Designing a minibinder against Listeria Rad50

Target, from the Listeria DNA double-strand break repair ATPase Rad50: MDSSNEKLKQQLQSLQKQQTDAELSLDMLKREQNERIWLEDFERICYEERESLELMREVWQGDQARNFGYYLEDLQADEKNKWRQTFQAEEEKRQEKINTYQKNIYQLESKQQDIQKELFQ

Starting design, a 79-residue minibinder: MRRRRRRRRRIKEYKEMFLLMQLIFYMRVKSSLRRLIEELEDDDDDDDEVEEIKPVIEIVDSKIDRLVTALYIAAKEDI

The two are predicted to dock like this:
């Protein structure tokens, strides 16, 4: 009884620490997801690139400049879409980590309940 | 407390990605301008157009130089 109960109490304490650490990690991931830090900077960068295109149009004019301007607009739209996909993929990876931590916490709670039942038998 | 240190690291990672995003855009612009100049230089009638494009390349080169410097500085902070 005494030696078995002491091992069970040590296991319970270890699991409680693991759960606390996992809950802290989960909270941080959820805060990062809600803040969407990249969105404001992404919009700023798109604006700065458009300003550069306007400056180029002031410096160089004519038929070739106009055709090159159409090319740059397409290039900017293409890059904007690719980077949006990159940031969305990163958010999906964060969501997968959130799901994994939630699953691990559920498993840790289940193990703790089993140990508590064994201690109070 | 640990949130501040982890948040600062996340901000740094996004900043580096944004610097790379900007660098890629301007490098593609420069590559396209150089290709156009090569096509124009093969035709002597277009020398005046090449001279009009040079200030555009200077604008692009200035953006690239600043972005490369910023990426270099960001990389050194990890060493």

The site is mostly helical. The binder's first helix runs from an acidic target patch (Glu32, Glu35), across aromatic residues (Trp38, Phe42, Trp83, Phe87), toward Leu75 and Phe68, while its second helix meets the target's Met56 and Trp60. All structures and effects on binding here are calculated, not measured. Each step edits the template, the best design so far, so edited positions are always the binder's.

1. Q: What does R10L/M17D/Y26F do, given that Arg10 pairs with target Glu32, Met17 rests on target Trp83 and Phe87, and Tyr26 hydrogen-bonds to target Ser52? A: It is predicted to diminish binding greatly. The binder shifts, Leu10 finds no stable partner, Asp17 keeps only Trp83, and Phe26 meets target Glu49. Losing a salt bridge and placing a charge against aromatic rings are both plausible costs.

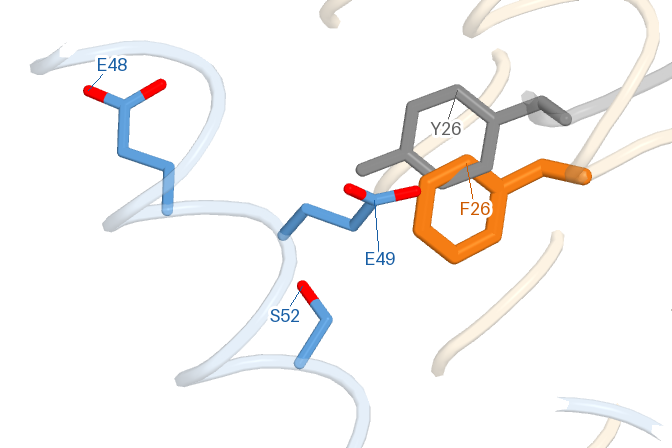
Y26F near target Glu48, Glu49 and Ser52, with the old side chain gray, the new one orange and target residues blue. The close-ups each come from a single predicted structure, whose polar contacts are dashed; a bond that most other predictions lack is treated as absent in the text.

2. Q: Arg3 pairs with target Asp27 and touches Met28 but lies near Arg31; the binder's Arg28 contacts target Leu75 and Glu79, close to Lys82. How does R3F/R28K fare? A: The calculation favors it, making it the template. Phe3 lies against target Met28 and Arg31, while Lys28 retains Leu75 and the Glu79 salt bridge. Relief of like-charge repulsion at both positions may explain the gain.

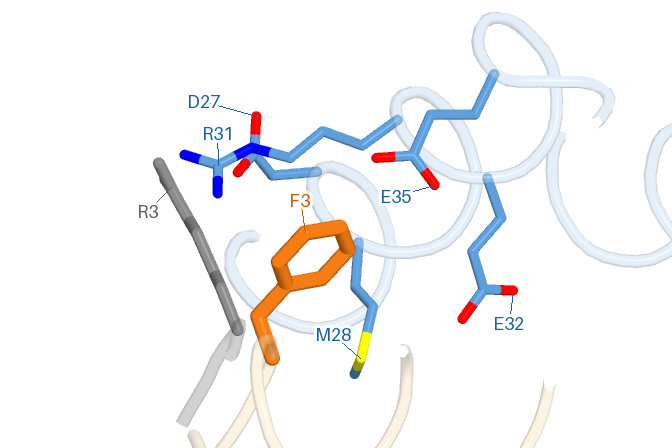
R3F beside target Asp27, Met28, Arg31, Glu32 and Glu35.

3. Q: What follows from M17F/Y26F/V56A, where Met17 touches target Trp83 and Phe87, Tyr26 bonds to target Ser52, and Val56 meets target Met56 and Trp60? A: Predicted binding diminishes. Phe17 trades the aromatic pair for target Thr86, Phe26 touches target Glu49 and Ser52, and Ala56 keeps its partners. A smaller side chain at 56 may pack less fully, though no edit is isolated.

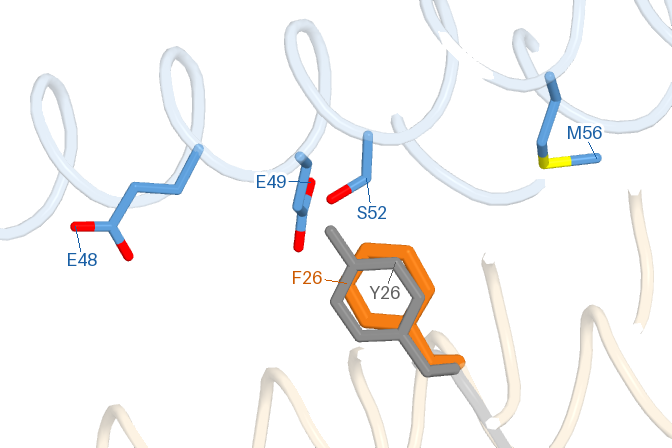
Y26F with target Glu48, Glu49, Ser52 and Met56.

4. Q: Met17 contacts target Trp83 and Phe87, Met21 target Phe42, Ile45 and Trp83, and Ser32 target Phe68 and Tyr71. What about M17F/M21T/S32G? A: It is strongly disfavored by the calculation. In a shifted pose, Phe17 retains Trp83, Thr21 only grazes target Glu79, and Gly32 has no lasting contact. Together the edits may remove too much packing from this template.

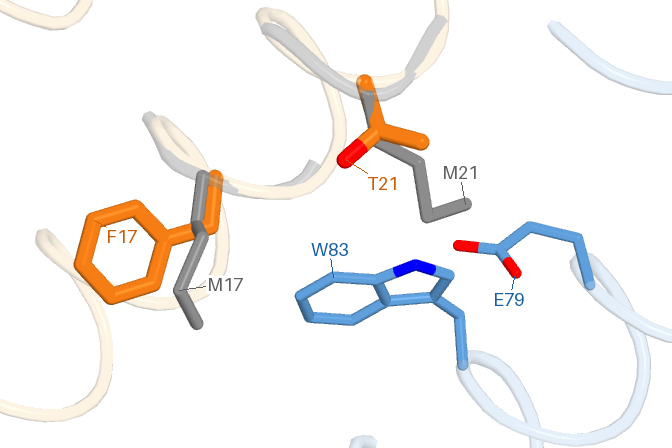
M21T and M17F near target Glu79 and Trp83, with the old binder overlaid on the new pose.

5. Q: How does F3K/L36H/I59K fare, replacing Phe3 on target Met28 and Arg31, Leu36 on target Trp60, and Ile59 on target Leu55 and Val59? A: Predicted binding falls sharply, and the binder cannot be placed reliably. Three nonpolar contacts receive polar side chains, which probably suit these surfaces poorly.

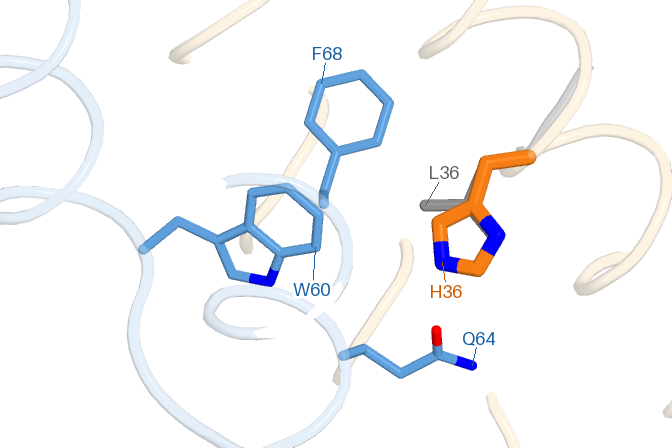
L36H near target Trp60, Gln64 and Phe68, with the variant overlaid on the earlier pose.

6. Q: Phe25 spans target Glu49, Leu75 and Gln76, Val29 touches target Leu72, and the binder's Glu49 hydrogen-bonds to target Trp60. What does F25I/V29A/E49R bring? A: The calculation heavily disfavors it. The binder moves: Ile25 keeps Leu75 and Gln76, Ala29 meets target Phe68, and Arg49 lacks a steady partner. Smaller side chains probably underfill the surface, and the Trp60 bond disappears.

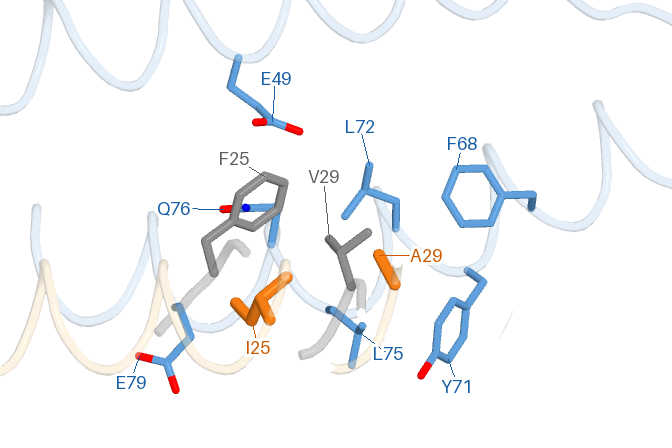
F25I and V29A among target Glu49, Phe68, Tyr71, Leu72, Leu75, Gln76 and Glu79.

7. Q: What happens with F3Y/F18L/M21T? Phe3 touches target Met28 and Arg31; Phe18 target Trp38, Asp41, Phe42, Ile45 and Phe87; and Met21 target Phe42, Ile45 and Trp83. A: It is predicted to diminish binding. Tyr3 keeps only Met28, Leu18 reaches Asp41, Ile45 and Trp83, and Thr21 meets target Glu79 and Trp83. Branched leucine may fit the aromatic cluster poorly, as neither 18 nor 21 now reaches Phe42.

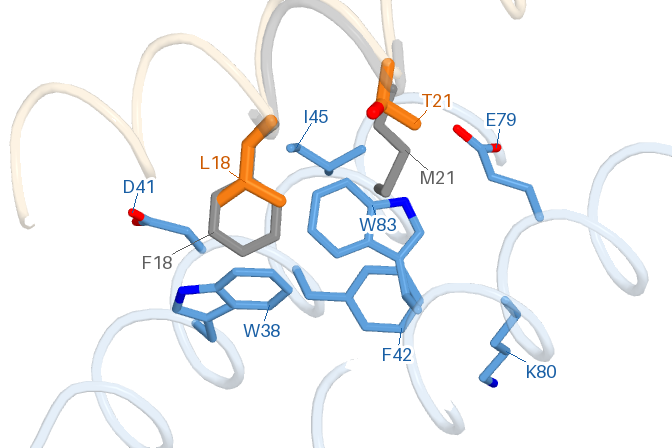
F18L and M21T with target Trp38, Asp41, Phe42, Ile45, Glu79 and Trp83.

8. Q: Arg7 pairs with target Glu35, Val56 sits on target Met56 and Trp60, and Val60 brushes that same methionine. How does R7K/V56L/V60H do? A: It is strongly disfavored, with no dependable modelled pose. Larger side chains may crowd the second helix's contact, but there is no reliable structure to confirm this.

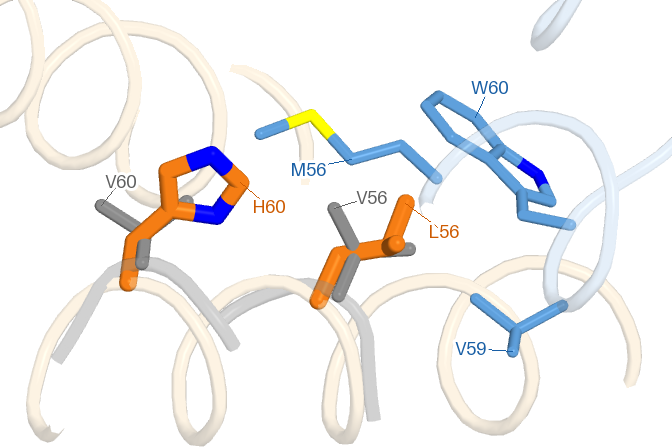
V56L and V60H near target Met56, Val59 and Trp60, with the variant overlaid on the earlier pose.

9. Q: What does R10N/M21Y do, when Arg10 lies on target Glu32 and Ile37, near Arg94, and Met21 on target Phe42, Ile45 and Trp83? A: A large loss of binding is predicted. The pose changes, Asn10 has no consistent contact, and Tyr21 lies on target Glu79 and Trp83. Like leucine earlier, asparagine lacks arginine's reach and charge, which may matter here.

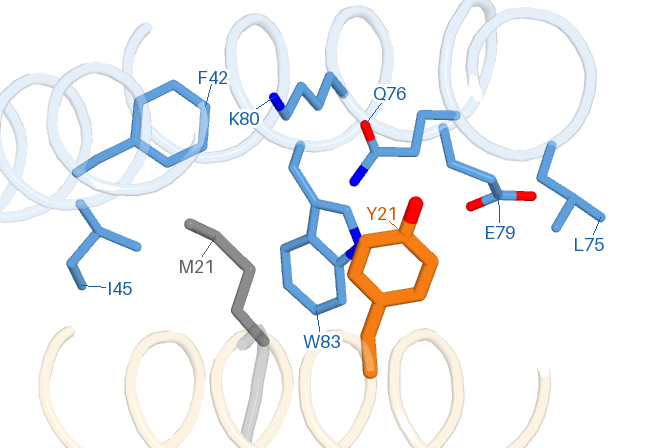
M21Y among target Phe42, Ile45, Leu75, Gln76, Glu79, Lys80 and Trp83.

10. Q: Ile11 only skims target Ile37, while Tyr26 and Ser32 hydrogen-bond to target Ser52 and Tyr71, respectively. What comes of I11R/Y26F/S32G? A: It is predicted to boost binding and becomes the template. Arg11 forms salt bridges with target Glu40 and Asp41, Phe26 rests on target Glu49 and Ser52, and Gly32 lightly touches target Phe68 and Tyr71. The new charge pairs are the likeliest benefit, since the other two edits also appeared in disfavored designs.

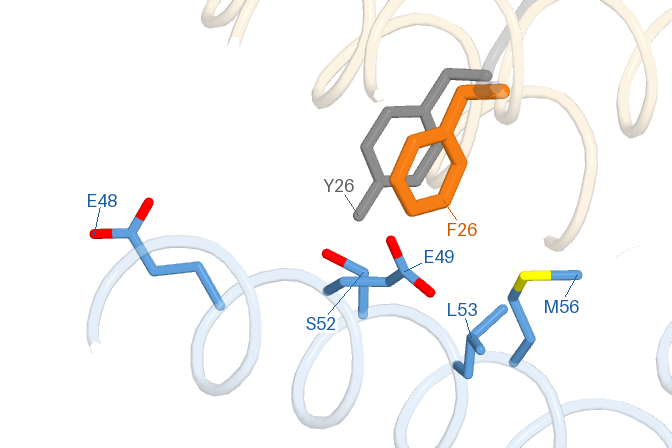
Y26F beside target Glu48, Glu49, Ser52, Leu53 and Met56.

11. Q: How does F25V/F26M/L33F fare? Phe25 covers target Glu49, Leu53, Leu75, Gln76 and Glu79, Phe26 target Glu49 and Ser52, and Leu33 target Trp60 and Phe68. A: The calculation strongly disfavors it and finds no trustworthy placement. Valine, like isoleucine before it, is probably too small to replace the ring at 25, though the other edits may contribute.

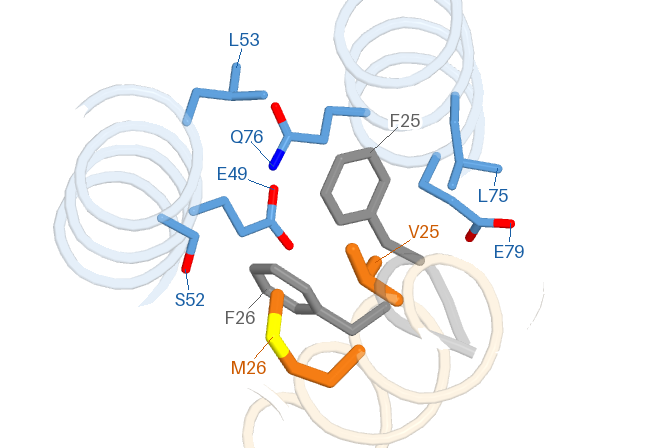
F25V and F26M with target Glu49, Ser52, Leu53, Leu75, Gln76 and Glu79.

12. Q: Gly32 grazes target Phe68 and Tyr71, Leu36 leans on target Trp60, and Arg66 brushes target Ser52. What does G32M/L36S/R66S yield? A: Predicted binding diminishes steeply. Met32 packs against Phe68 and Tyr71, but neither serine holds a contact. As with histidine at 36, losing leucine's nonpolar contact with Trp60 is a likely cost.

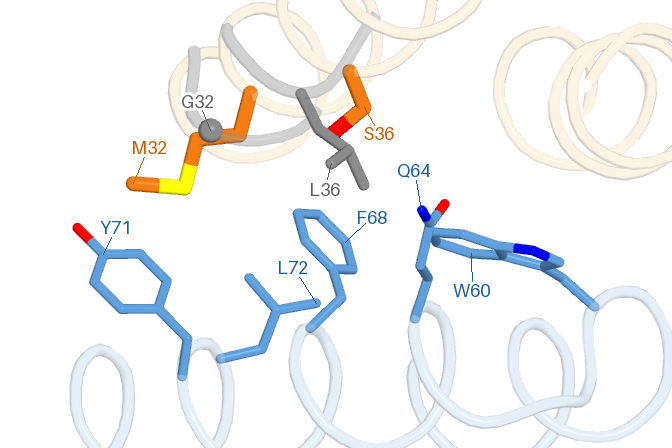
G32M and L36S near target Trp60, Gln64, Phe68, Tyr71 and Leu72.

13. Q: What about F3Y/M21T/K63Q, with Phe3 on target Met28 and Arg31, Met21 on target Lys82 and Trp83, and Lys63 paired with target Glu48? A: The calculation disfavors it. The binder repositions, leaving Tyr3 faintly touching target Lys97, Thr21 on target Glu79, and Gln63 against target Glu49 and hydrogen-bonded to Ser52. That bond may not repay the lost salt bridge and the packing at 3.

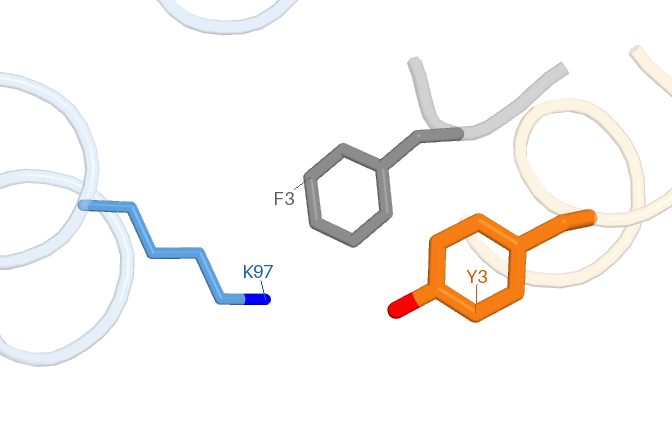
F3Y near target Lys97, with the old binder overlaid on the new pose.

14. Q: Lys15 scarcely reaches target Asp41; Phe18 contacts target Trp38, Asp41, Phe42, Ile45, Trp83 and Phe87; Met21 touches target Lys82 and Trp83. What does K15R/F18M/M21T do? A: Predicted binding gets a boost, and this becomes the template. Arg15 forms a salt bridge with Asp41. Met18 keeps every partner except Trp38 and adds a backbone hydrogen bond with Trp83, while Thr21 meets target Glu79 and Trp83. Arginine's reach and methionine's flexibility may both help; Thr21, seen in several disfavored designs, may simply be tolerated.

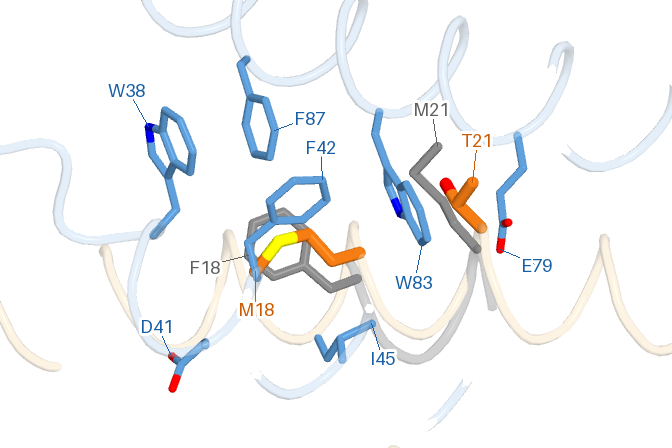
F18M and M21T among target Trp38, Asp41, Phe42, Ile45, Glu79, Trp83 and Phe87.

15. Q: How does R6H/M18D fare, where Arg6 touches target Met28 and pairs with Glu32, and Met18 contacts target Asp41, Phe42, Ile45, Trp83 and Phe87? A: It is disfavored by the calculation. His6 retains only Met28, and Asp18 keeps Ile45 and pairs with target Arg44. The new salt bridge probably cannot offset losing the aromatic contacts and Glu32.

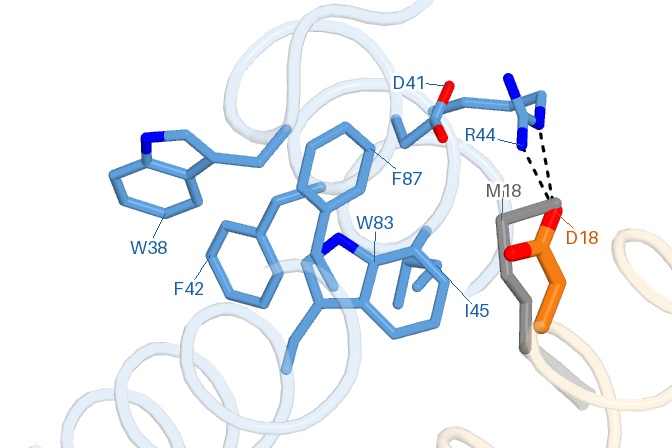
M18D with target Trp38, Asp41, Phe42, Arg44, Ile45, Trp83 and Phe87.

16. Q: Arg15 pairs with target Asp41, Leu19 touches target Ile45, and Val56 meets target Met56 and Trp60. What results from R15K/L19Y/V56F? A: It is predicted to diminish binding greatly. Lys15 and Tyr19 make no stable contacts, and Phe56 keeps only Met56. Lysine again fails to hold Asp41, and the rings may be too bulky for their positions.

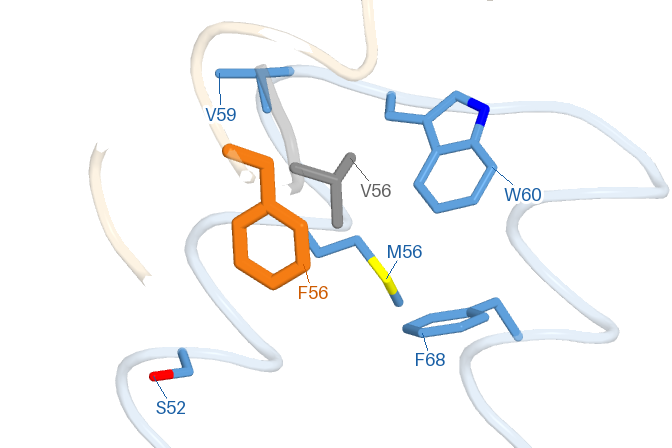
V56F near target Ser52, Met56, Val59, Trp60 and Phe68.

The best design comes from step 14 and carries R3F/I11R/K15R/F18M/M21T/Y26F/R28K/S32G. The calculation favors it greatly over the start and models its interface with confidence.

Its sequence: MRFRRRRRRRRKEYREMMLLTQLIFFMKVKSGLRRLIEELEDDDDDDDEVEEIKPVIEIVDSKIDRLVTALYIAAKEDI

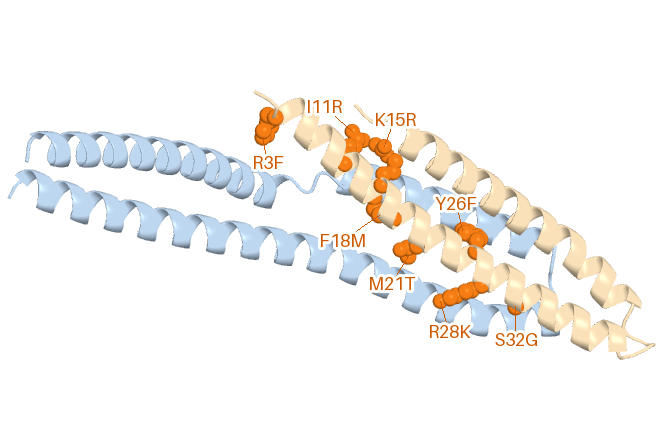
The whole final complex, with the target pale blue, the binder pale orange and side chains that differ from the start as orange spheres.

What does this target want? Because edits came in groups, single-position preferences are inferences. The predictions favor arginines at binder positions 6, 10, 11 and 15, facing target Glu32, Glu35, Glu40 and Asp41, and lysine at 63 for target Glu48. Beside target Arg31, they favor phenylalanine at 3 over a positive residue or tyrosine.

Nonpolar contacts carry much of the rest: flexible Met18 against target Phe42, Ile45, Trp83 and Phe87; the large Phe25 ring around target Leu53 and Leu75; and the binder's Leu33, Leu36, Val56 and Ile59 on the target patch of Met56, Val59, Trp60 and Phe68. The predictions argue against shrinking 25, resizing 56, putting polar residues at 36 or 59, placing aspartate at 17 or 18, and giving up the salt bridges to the target's acidic residues.